The target, a PTS EIIA type-2 domain-containing protein from Bacillota: MVTSILDIQHIAFDSSVTTKDEALQFIADFAKEKEIVKSAKTYYKGLKKREQEVTTGFKSSIAIPHCKHKTVKKPALMLVKFTNPIEWESMDHQPVHMTFALAIPEGKNQEHLTLLSTISRALIDETFTKSIIEAATAEELHATIQNKLLAQSD

The starting design, a 68-residue minibinder: SKEEIKRELRAENERAKANLMKIFPDIAPDNVDDLSDEEKREYKRNGEEQLSVIRELGEHYERKIRAV

Predicted structure:
């Protein structure tokens, strides 16, 4: 159920992005390419607006950029790993290398809350976060995250 | 020093909890009153789950502080 939105095709690696604005733009362009959103430009503006309210940088080099927006066609989890460290004002003052980007359509969908809780709980586990930071391939990331999320469902 | 490390971990814990409290409402539905009775029950369960995550985060930091 929660793993049903974990799609290996929504995993990307980038080696050129160095800033948060560039990362948000990359995520928005990726979301459009994968037909998750109707407009990359509109989604990017939504991500920036959410980010300006309070940082989505978390801990362990991970951020959770997200916004609920009508341009989002379907709920999706995008996993984007960045070679270069990105300043994201995280809680532990560490730069970000990995994003769990959540695309959320407008509406009354409780499944998104379940997904967010599940992901947030997984990110507390530093053995898990170390594994995803060290993963070198989309296949490794997908398997590691899928196994963690399935284990947490009970 | 050990005391400085513990102080920083406590501050990090408070920032991380506050961040989660901001993230959870951002995902919530726009108007709970538009939900069916079953959806309202699911929303309440999700809220309890979110508080459980925050509690688990606090326990994680407690363990780290003790290990210093």
């Amino acid at each position: 159920m929660v793993t049903s939105i974990l799609d290996i095709q929504h995993i990307a690696f980038d080696s050129s992005v160095t800033t948060k604005d560039e990362a948000l733009q990359f995520i928005a362009d990726f979301a459009k390419e994968k037909e998750i959103v109707k407009s990359a430009k509109t989604y990017y503006k939504g991500l920036k607006k959410r980010e300006q309210e309070v940082t989505t940088g978390f801990k362990s080099s991970i951020a959770i950029p997200h916004c609920k927006h009508k341009t989002v066609k379907k709920p999706a989890l995008m996993l984007v790993k960045f070679t270069n460290p990105i300043e994201w004002e995280s809680m532990d003052h560490q730069p970000v290398h990995m994003t769990f980007a959540l695309a959320i359509p407008e509406g009354k969908n409780q499944e998104h809350l379940t997904l967010l809780s599940t992901i947030s709980r997984a990110l507390i586990d530093e053995t898990f976060t170390k594994s995803i930071i060290e993963a070198a391939t989309a296949e490794e990331l997908h398997a590691t995250i899928q196994n963690k999320l399935l284990a947490q469902s009970d | 020093s050990k005391e400085e490390i513990k102080r920083e971990l406590r501050a990090e814990n408070e920032r991380a909890k506050a961040n989660l409290m901001k993230i959870f409402p951002d995902i919530a539905p726009d108007n709970v009153d538009d939900l069916s009775d079953e959806e309202k029950r699911e929303y309440k369960r999700n809220g309890e789950e979110q508080l459980s995550v925050i509690r688990e985060l606090g326990e994680h930091y407690e363990r780290k502080i003790r290990a210093v």

The binder's first helix lay across a largely nonpolar target surface including F58, M91 and L116. Its second helix followed the target helix bearing L113, S117, R121 and I124. All structures and binding effects here are a prediction model's presumably reasonable guesses, not measurements.

In round 1, when A16L/H60F was introduced into the starting design, predicted binding improved. A16 had touched only target M91, whereas leucine also reached F58 and K59, plausibly filling spare room. F60 gave up histidine's hydrogen bond to target E126 but stayed against I124 and E126. Elsewhere, binder D26 and D30 gained hydrogen bonds to target H66 and G107, respectively. Both mutations were kept, though their separate contributions were unknown.

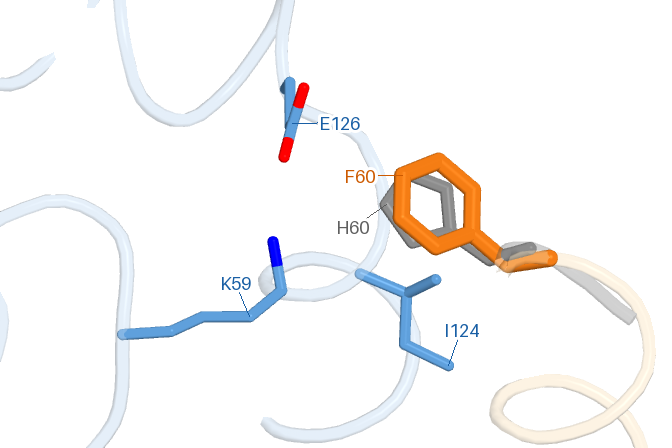
H60F near target K59, I124 and E126, with the old side chain gray, the new one orange and target residues blue. Only one of the repeated predictions is pictured each time, with dashes for its possible hydrogen bonds; the text follows the consensus of the predictions, so the two can differ.

Round 2 tried E8Y/K64Y, which basically pushed predicted binding far below the best design so far. E8 had only grazed target H93, but K64 had formed a salt bridge with target E126, which tyrosine cannot do. The variant could not be placed reliably, so that explanation remained tentative.

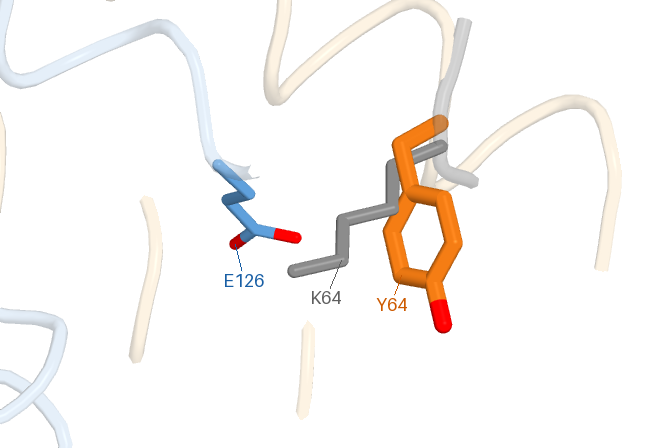
K64Y beside target E126, with the variant overlaid on the earlier design's pose.

Per the model, I27F/E49D in round 3 probably boosted affinity. I27 had touched target I104, H112, L113 and L116. The larger ring kept I104 and L116 and exchanged the others for H66, L102 and L115, suggesting a fuller fit in a hydrophobic pocket. E49 had by then only brushed target S117 and R121, whereas the shorter aspartate hydrogen-bonded to both and formed a salt bridge with R121. The pair was carried forward into the new best design so far.

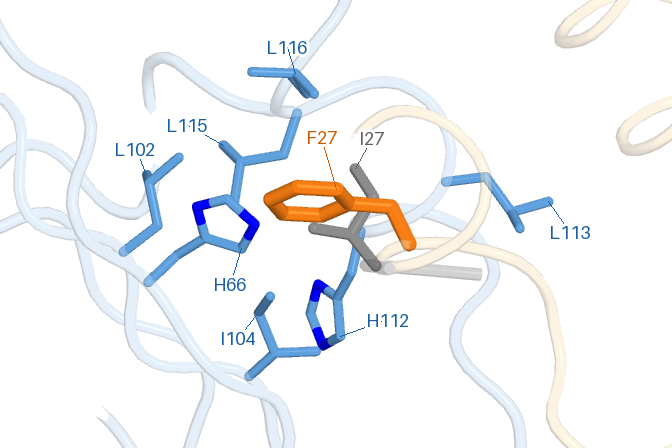
I27F among target H66, L102, I104, L115 and L116.

Predicted binding under L16E/F27I, in round 4, was severely impaired, and no dependable complex emerged. Both original residues had occupied largely nonpolar sites. A carboxylate beside target F58 and M91 could be costly to bury, though its effect could not be separated from losing the ring.

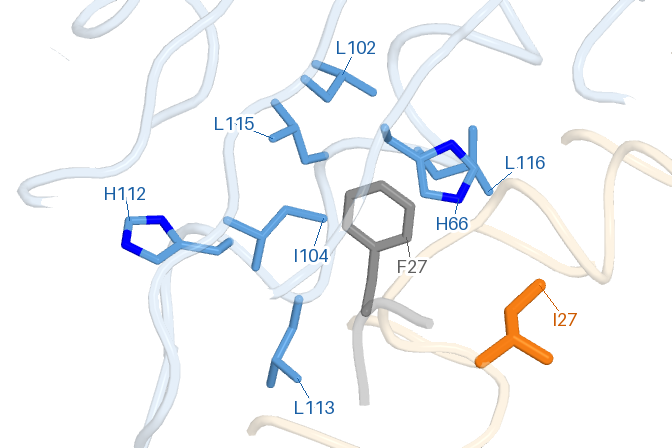
F27I overlaid on the earlier pose, near target L102, I104 and L116.

The model estimated that round 5's F27I/N46A greatly diminished binding. I27 reached only target L113 and L116. A46 still touched target L113 but lost asparagine's hydrogen bond to its backbone. Loosening both binder helices together may have been too much.

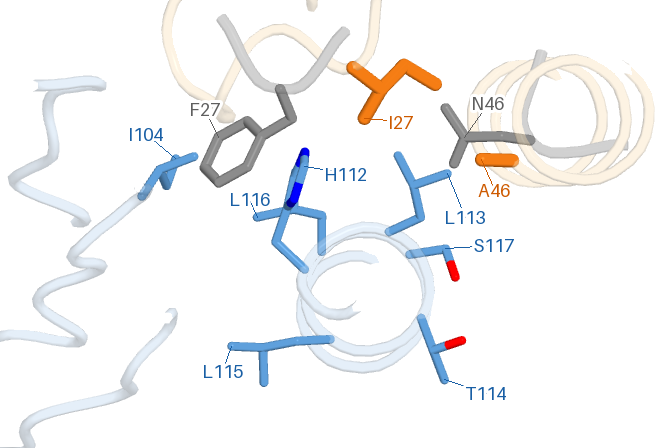
F27I/N46A with target I104, L113, T114 and L116.

Round 6 put R15F/V53M on the binder: predicted binding far down against the best design so far. R15 had hydrogen-bonded to target H93 and the M91 backbone, while V53 had nestled against target S117, S120 and R121. Phenylalanine cannot make those bonds and methionine may have crowded its site, but there was no trustworthy structure to check.

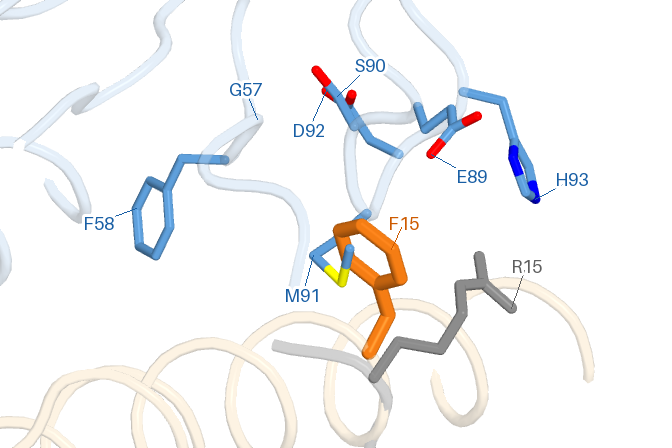
R15F superimposed on the earlier pose, near target M91, D92 and H93.

When D26E/E56D went into the best design so far in round 7, predicted binding declined sharply. D26 had formed a salt bridge with target R50 and a hydrogen bond with H66, but the longer glutamate merely skimmed H66. D56 kept the salt bridge to target R121 without E56's additional packing. Both charges were conserved, so reach seemed to matter.

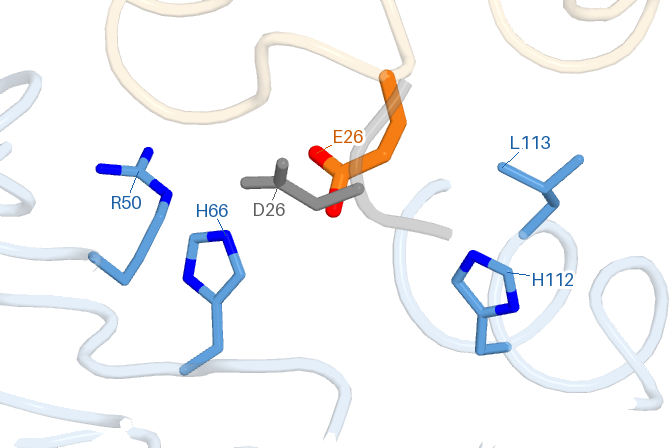
D26E near target R50 and H66.

Basically, N46I/S52W in round 8 pushed predicted binding steeply downward, leaving no credible placement. N46 had hydrogen-bonded to the target's L113 backbone, and S52 to target R121. Bulkier, greasier side chains presumably suited one or both of those polar contacts poorly.

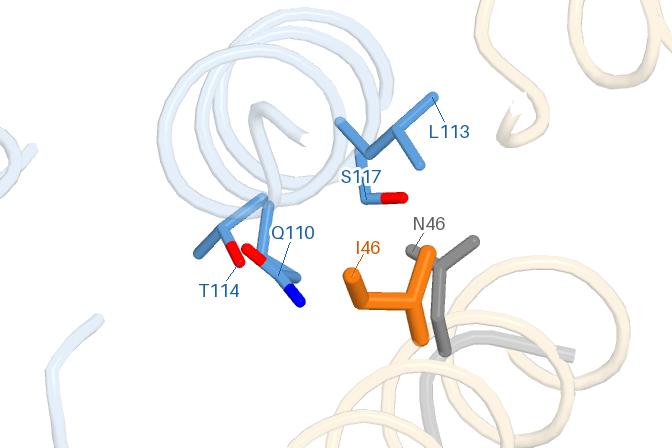
N46I with target Q110, L113, T114 and S117.

Per the model, round 9's R15L/D30L probably lowered affinity a great deal. L15 retained contact with target M91 but lost arginine's hydrogen bonds. D30 had made a salt bridge to target K68 and a hydrogen bond to the G107 backbone, while L30 simply rested against target E106. Nonpolar contact apparently could not replace those interactions.

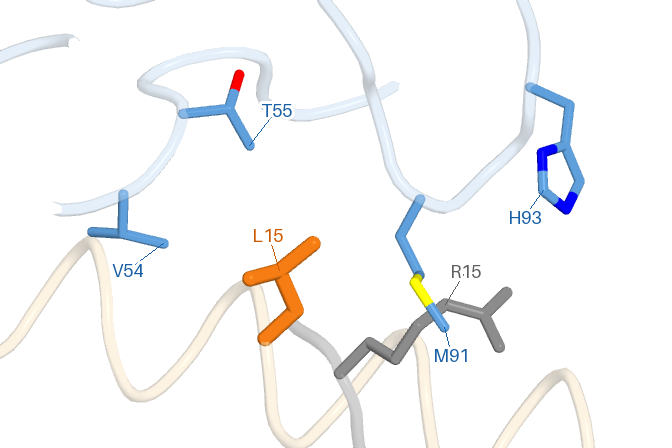
R15L with target V54, T55, M91 and H93.

Modelled binding under E12S/F60V, in round 10, was badly impaired. E12 had leaned on target D92, and F60 on target I124 and E126, but neither smaller replacement held a consistent contact. Any relief from separating the two acids was seemingly outweighed by lost packing.

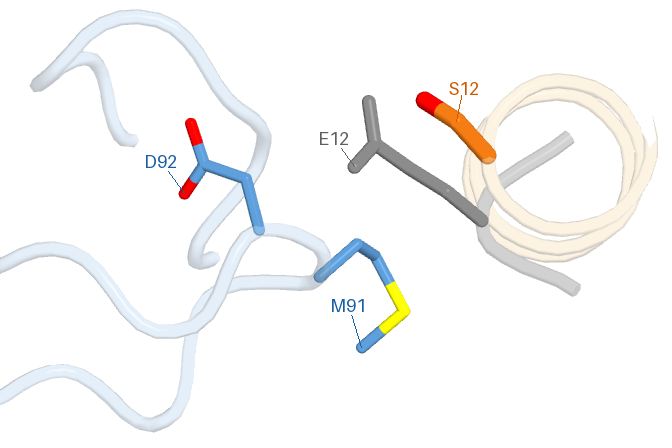
E12S near target M91 and D92.

In round 11, the model estimated that E12K/D34E strongly diminished binding. Lysine might have paired with target D92, but it settled against H93 instead. Binder position 34 hardly met target K108 with either acid. Elsewhere, binder N19 lost its hydrogen bond to the target's T55 backbone, and binder F27 lost target L115. The local contacts did not explain so large a drop.

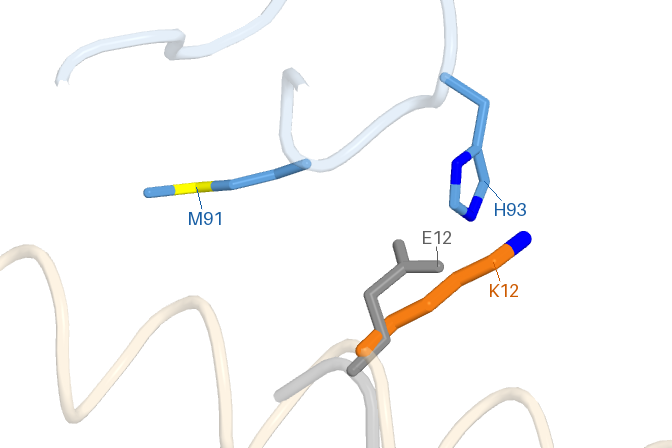
E12K near target M91 and H93, with the old binder laid onto the new pose.

Round 12 put Y43F/N46I on the binder: predicted binding down against the best design so far. Y43's marginal contact with target L113 disappeared with phenylalanine. I46 lay against target L113 and T114 but lacked the backbone hydrogen bond. Its loss was a plausible cause, although the decline was milder than when N46I accompanied S52W.

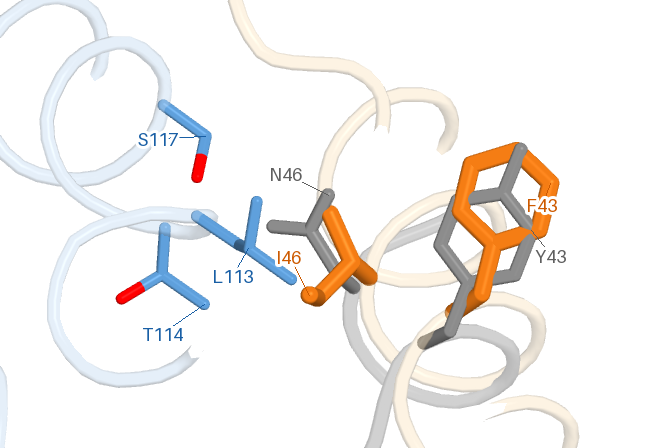
Y43F/N46I with target L113, T114 and S117.

When E39W/E42L was introduced in round 13, predicted binding fell heavily, and the binder's position became uncertain. E39 had rested against target Q110, while E42 had only faint contact with Q110 and L113. This edge may prefer polar residues, but such sparse contacts explained little.

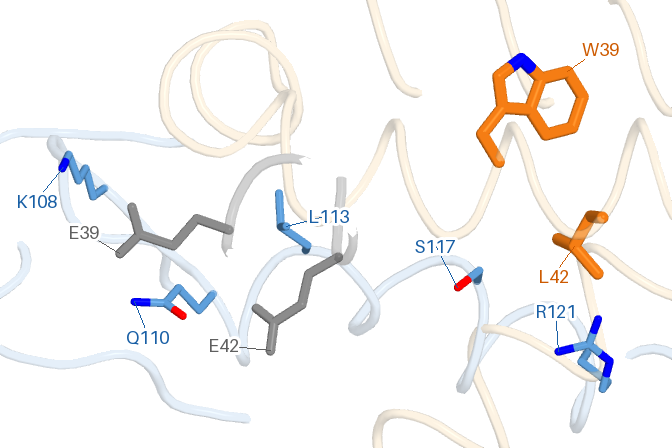
E39W/E42L overlaid on the earlier pose, near target K108, Q110 and L113.

Round 14's L16Y/D49V basically drove predicted binding far downward. Y16 kept leucine's partners and added a hydrogen bond to the target's F58 backbone. V49, however, lost aspartate's bonds to target S117 and R121 and scarcely reached S117. That made D49V the likelier culprit, without clearing the tyrosine.

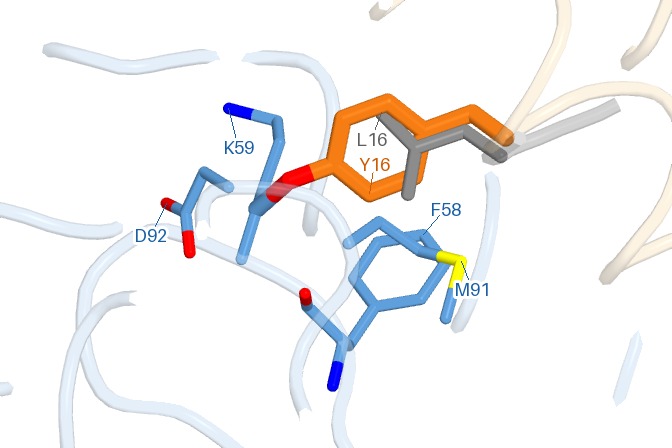
L16Y with target F58, K59, M91 and D92.

Per the model, N19D/F27Q in round 15 probably cut affinity drastically, and no convincing bound arrangement appeared. N19 had hydrogen-bonded to the target's T55 backbone, and aspartate lacks its donor group. Glutamine offered a polar amide to the hydrophobic pocket that F27 had occupied. Either could have hurt.

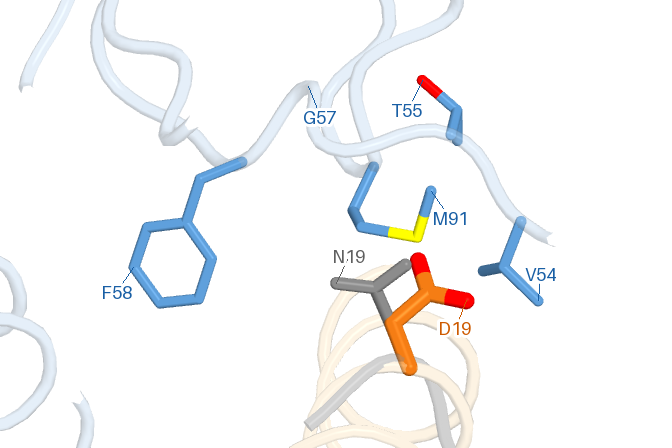
N19D superimposed on the earlier pose, near target T55, G57 and M91.

Predicted binding under N19Q/F27I, in round 16, was roughly preserved. Q19 kept the backbone hydrogen bond to target T55 and added one to G57. I27 retained only target I104 and L116 from the ring's partners, but gained a backbone hydrogen bond with N109. Binder K22 also formed a salt bridge with target E53. These gains may have offset the reduced packing, but the pair was not carried forward.

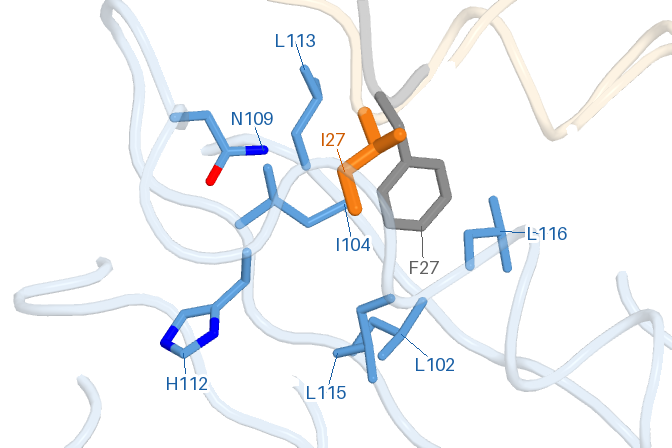
F27I with target I104, N109 and L116.

The model estimated that E39N/L57A, in round 17, greatly weakened binding. N39 still touched target Q110 and A57 still touched target I124, though alanine presumably covered less of it. Farther away, binder E12 left target D92 and binder R15 lost its hydrogen bond to target H93. The contacts only partly accounted for the fall.

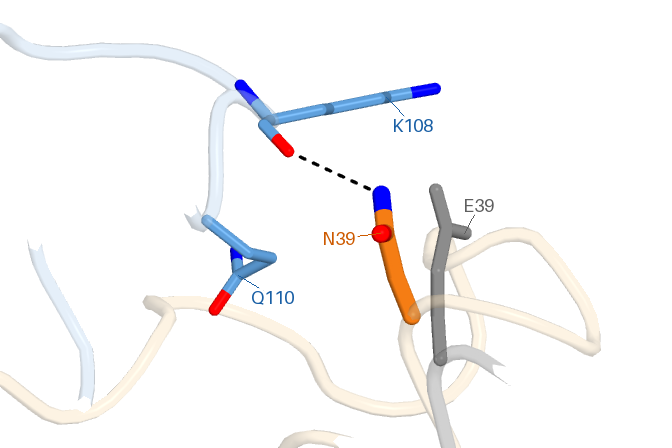
E39N near target K108 and Q110.

The best design overall came from round 3 and carried A16L/I27F/E49D/H60F. It had a confidently modelled interface and was predicted to bind far better than the start.

Its sequence: SKEEIKRELRAENERLKANLMKIFPDFAPDNVDDLSDEEKREYKRNGEDQLSVIRELGEFYERKIRAV

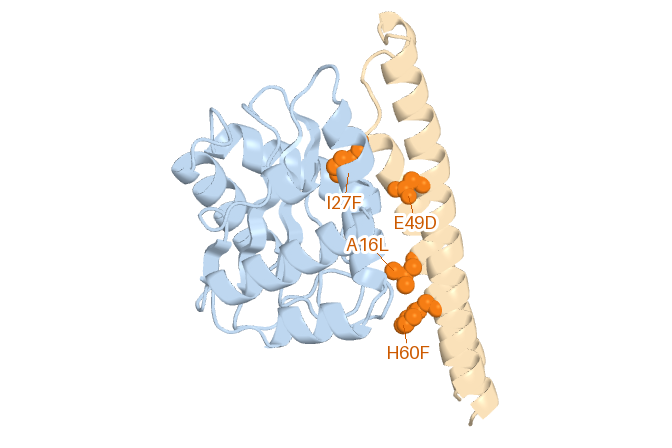
The whole final complex, with the target pale blue, the binder pale orange and the A16L/I27F/E49D/H60F side chains as orange spheres.

For this target, the predictions favored substantial hydrophobic side chains at three sites: binder L16 against target F58 and M91, binder F27 in the target's L102, I104, L115 and L116 pocket, and binder L57 and F60 over target I124. Isoleucine matched phenylalanine at position 27 only when accompanied by N19Q.

Around those sites, they favored polar groups with suitable reach. On the binder, that meant arginine at 15 and amides at 19 and 46 for the target backbone, aspartates at 26, 30 and 49 for target R50, K68 and R121, respectively, and lysine at 64 for target E126. Binder S52 and E56 further engaged R121.

Mutations always came in pairs, so each preference is an inference. Taken together, the predictions argued against putting charged or amide side chains in the hydrophobic sites, shrinking the residues over target I124, replacing hydrogen-bonding residues with greasy ones, or treating aspartate and glutamate as interchangeable.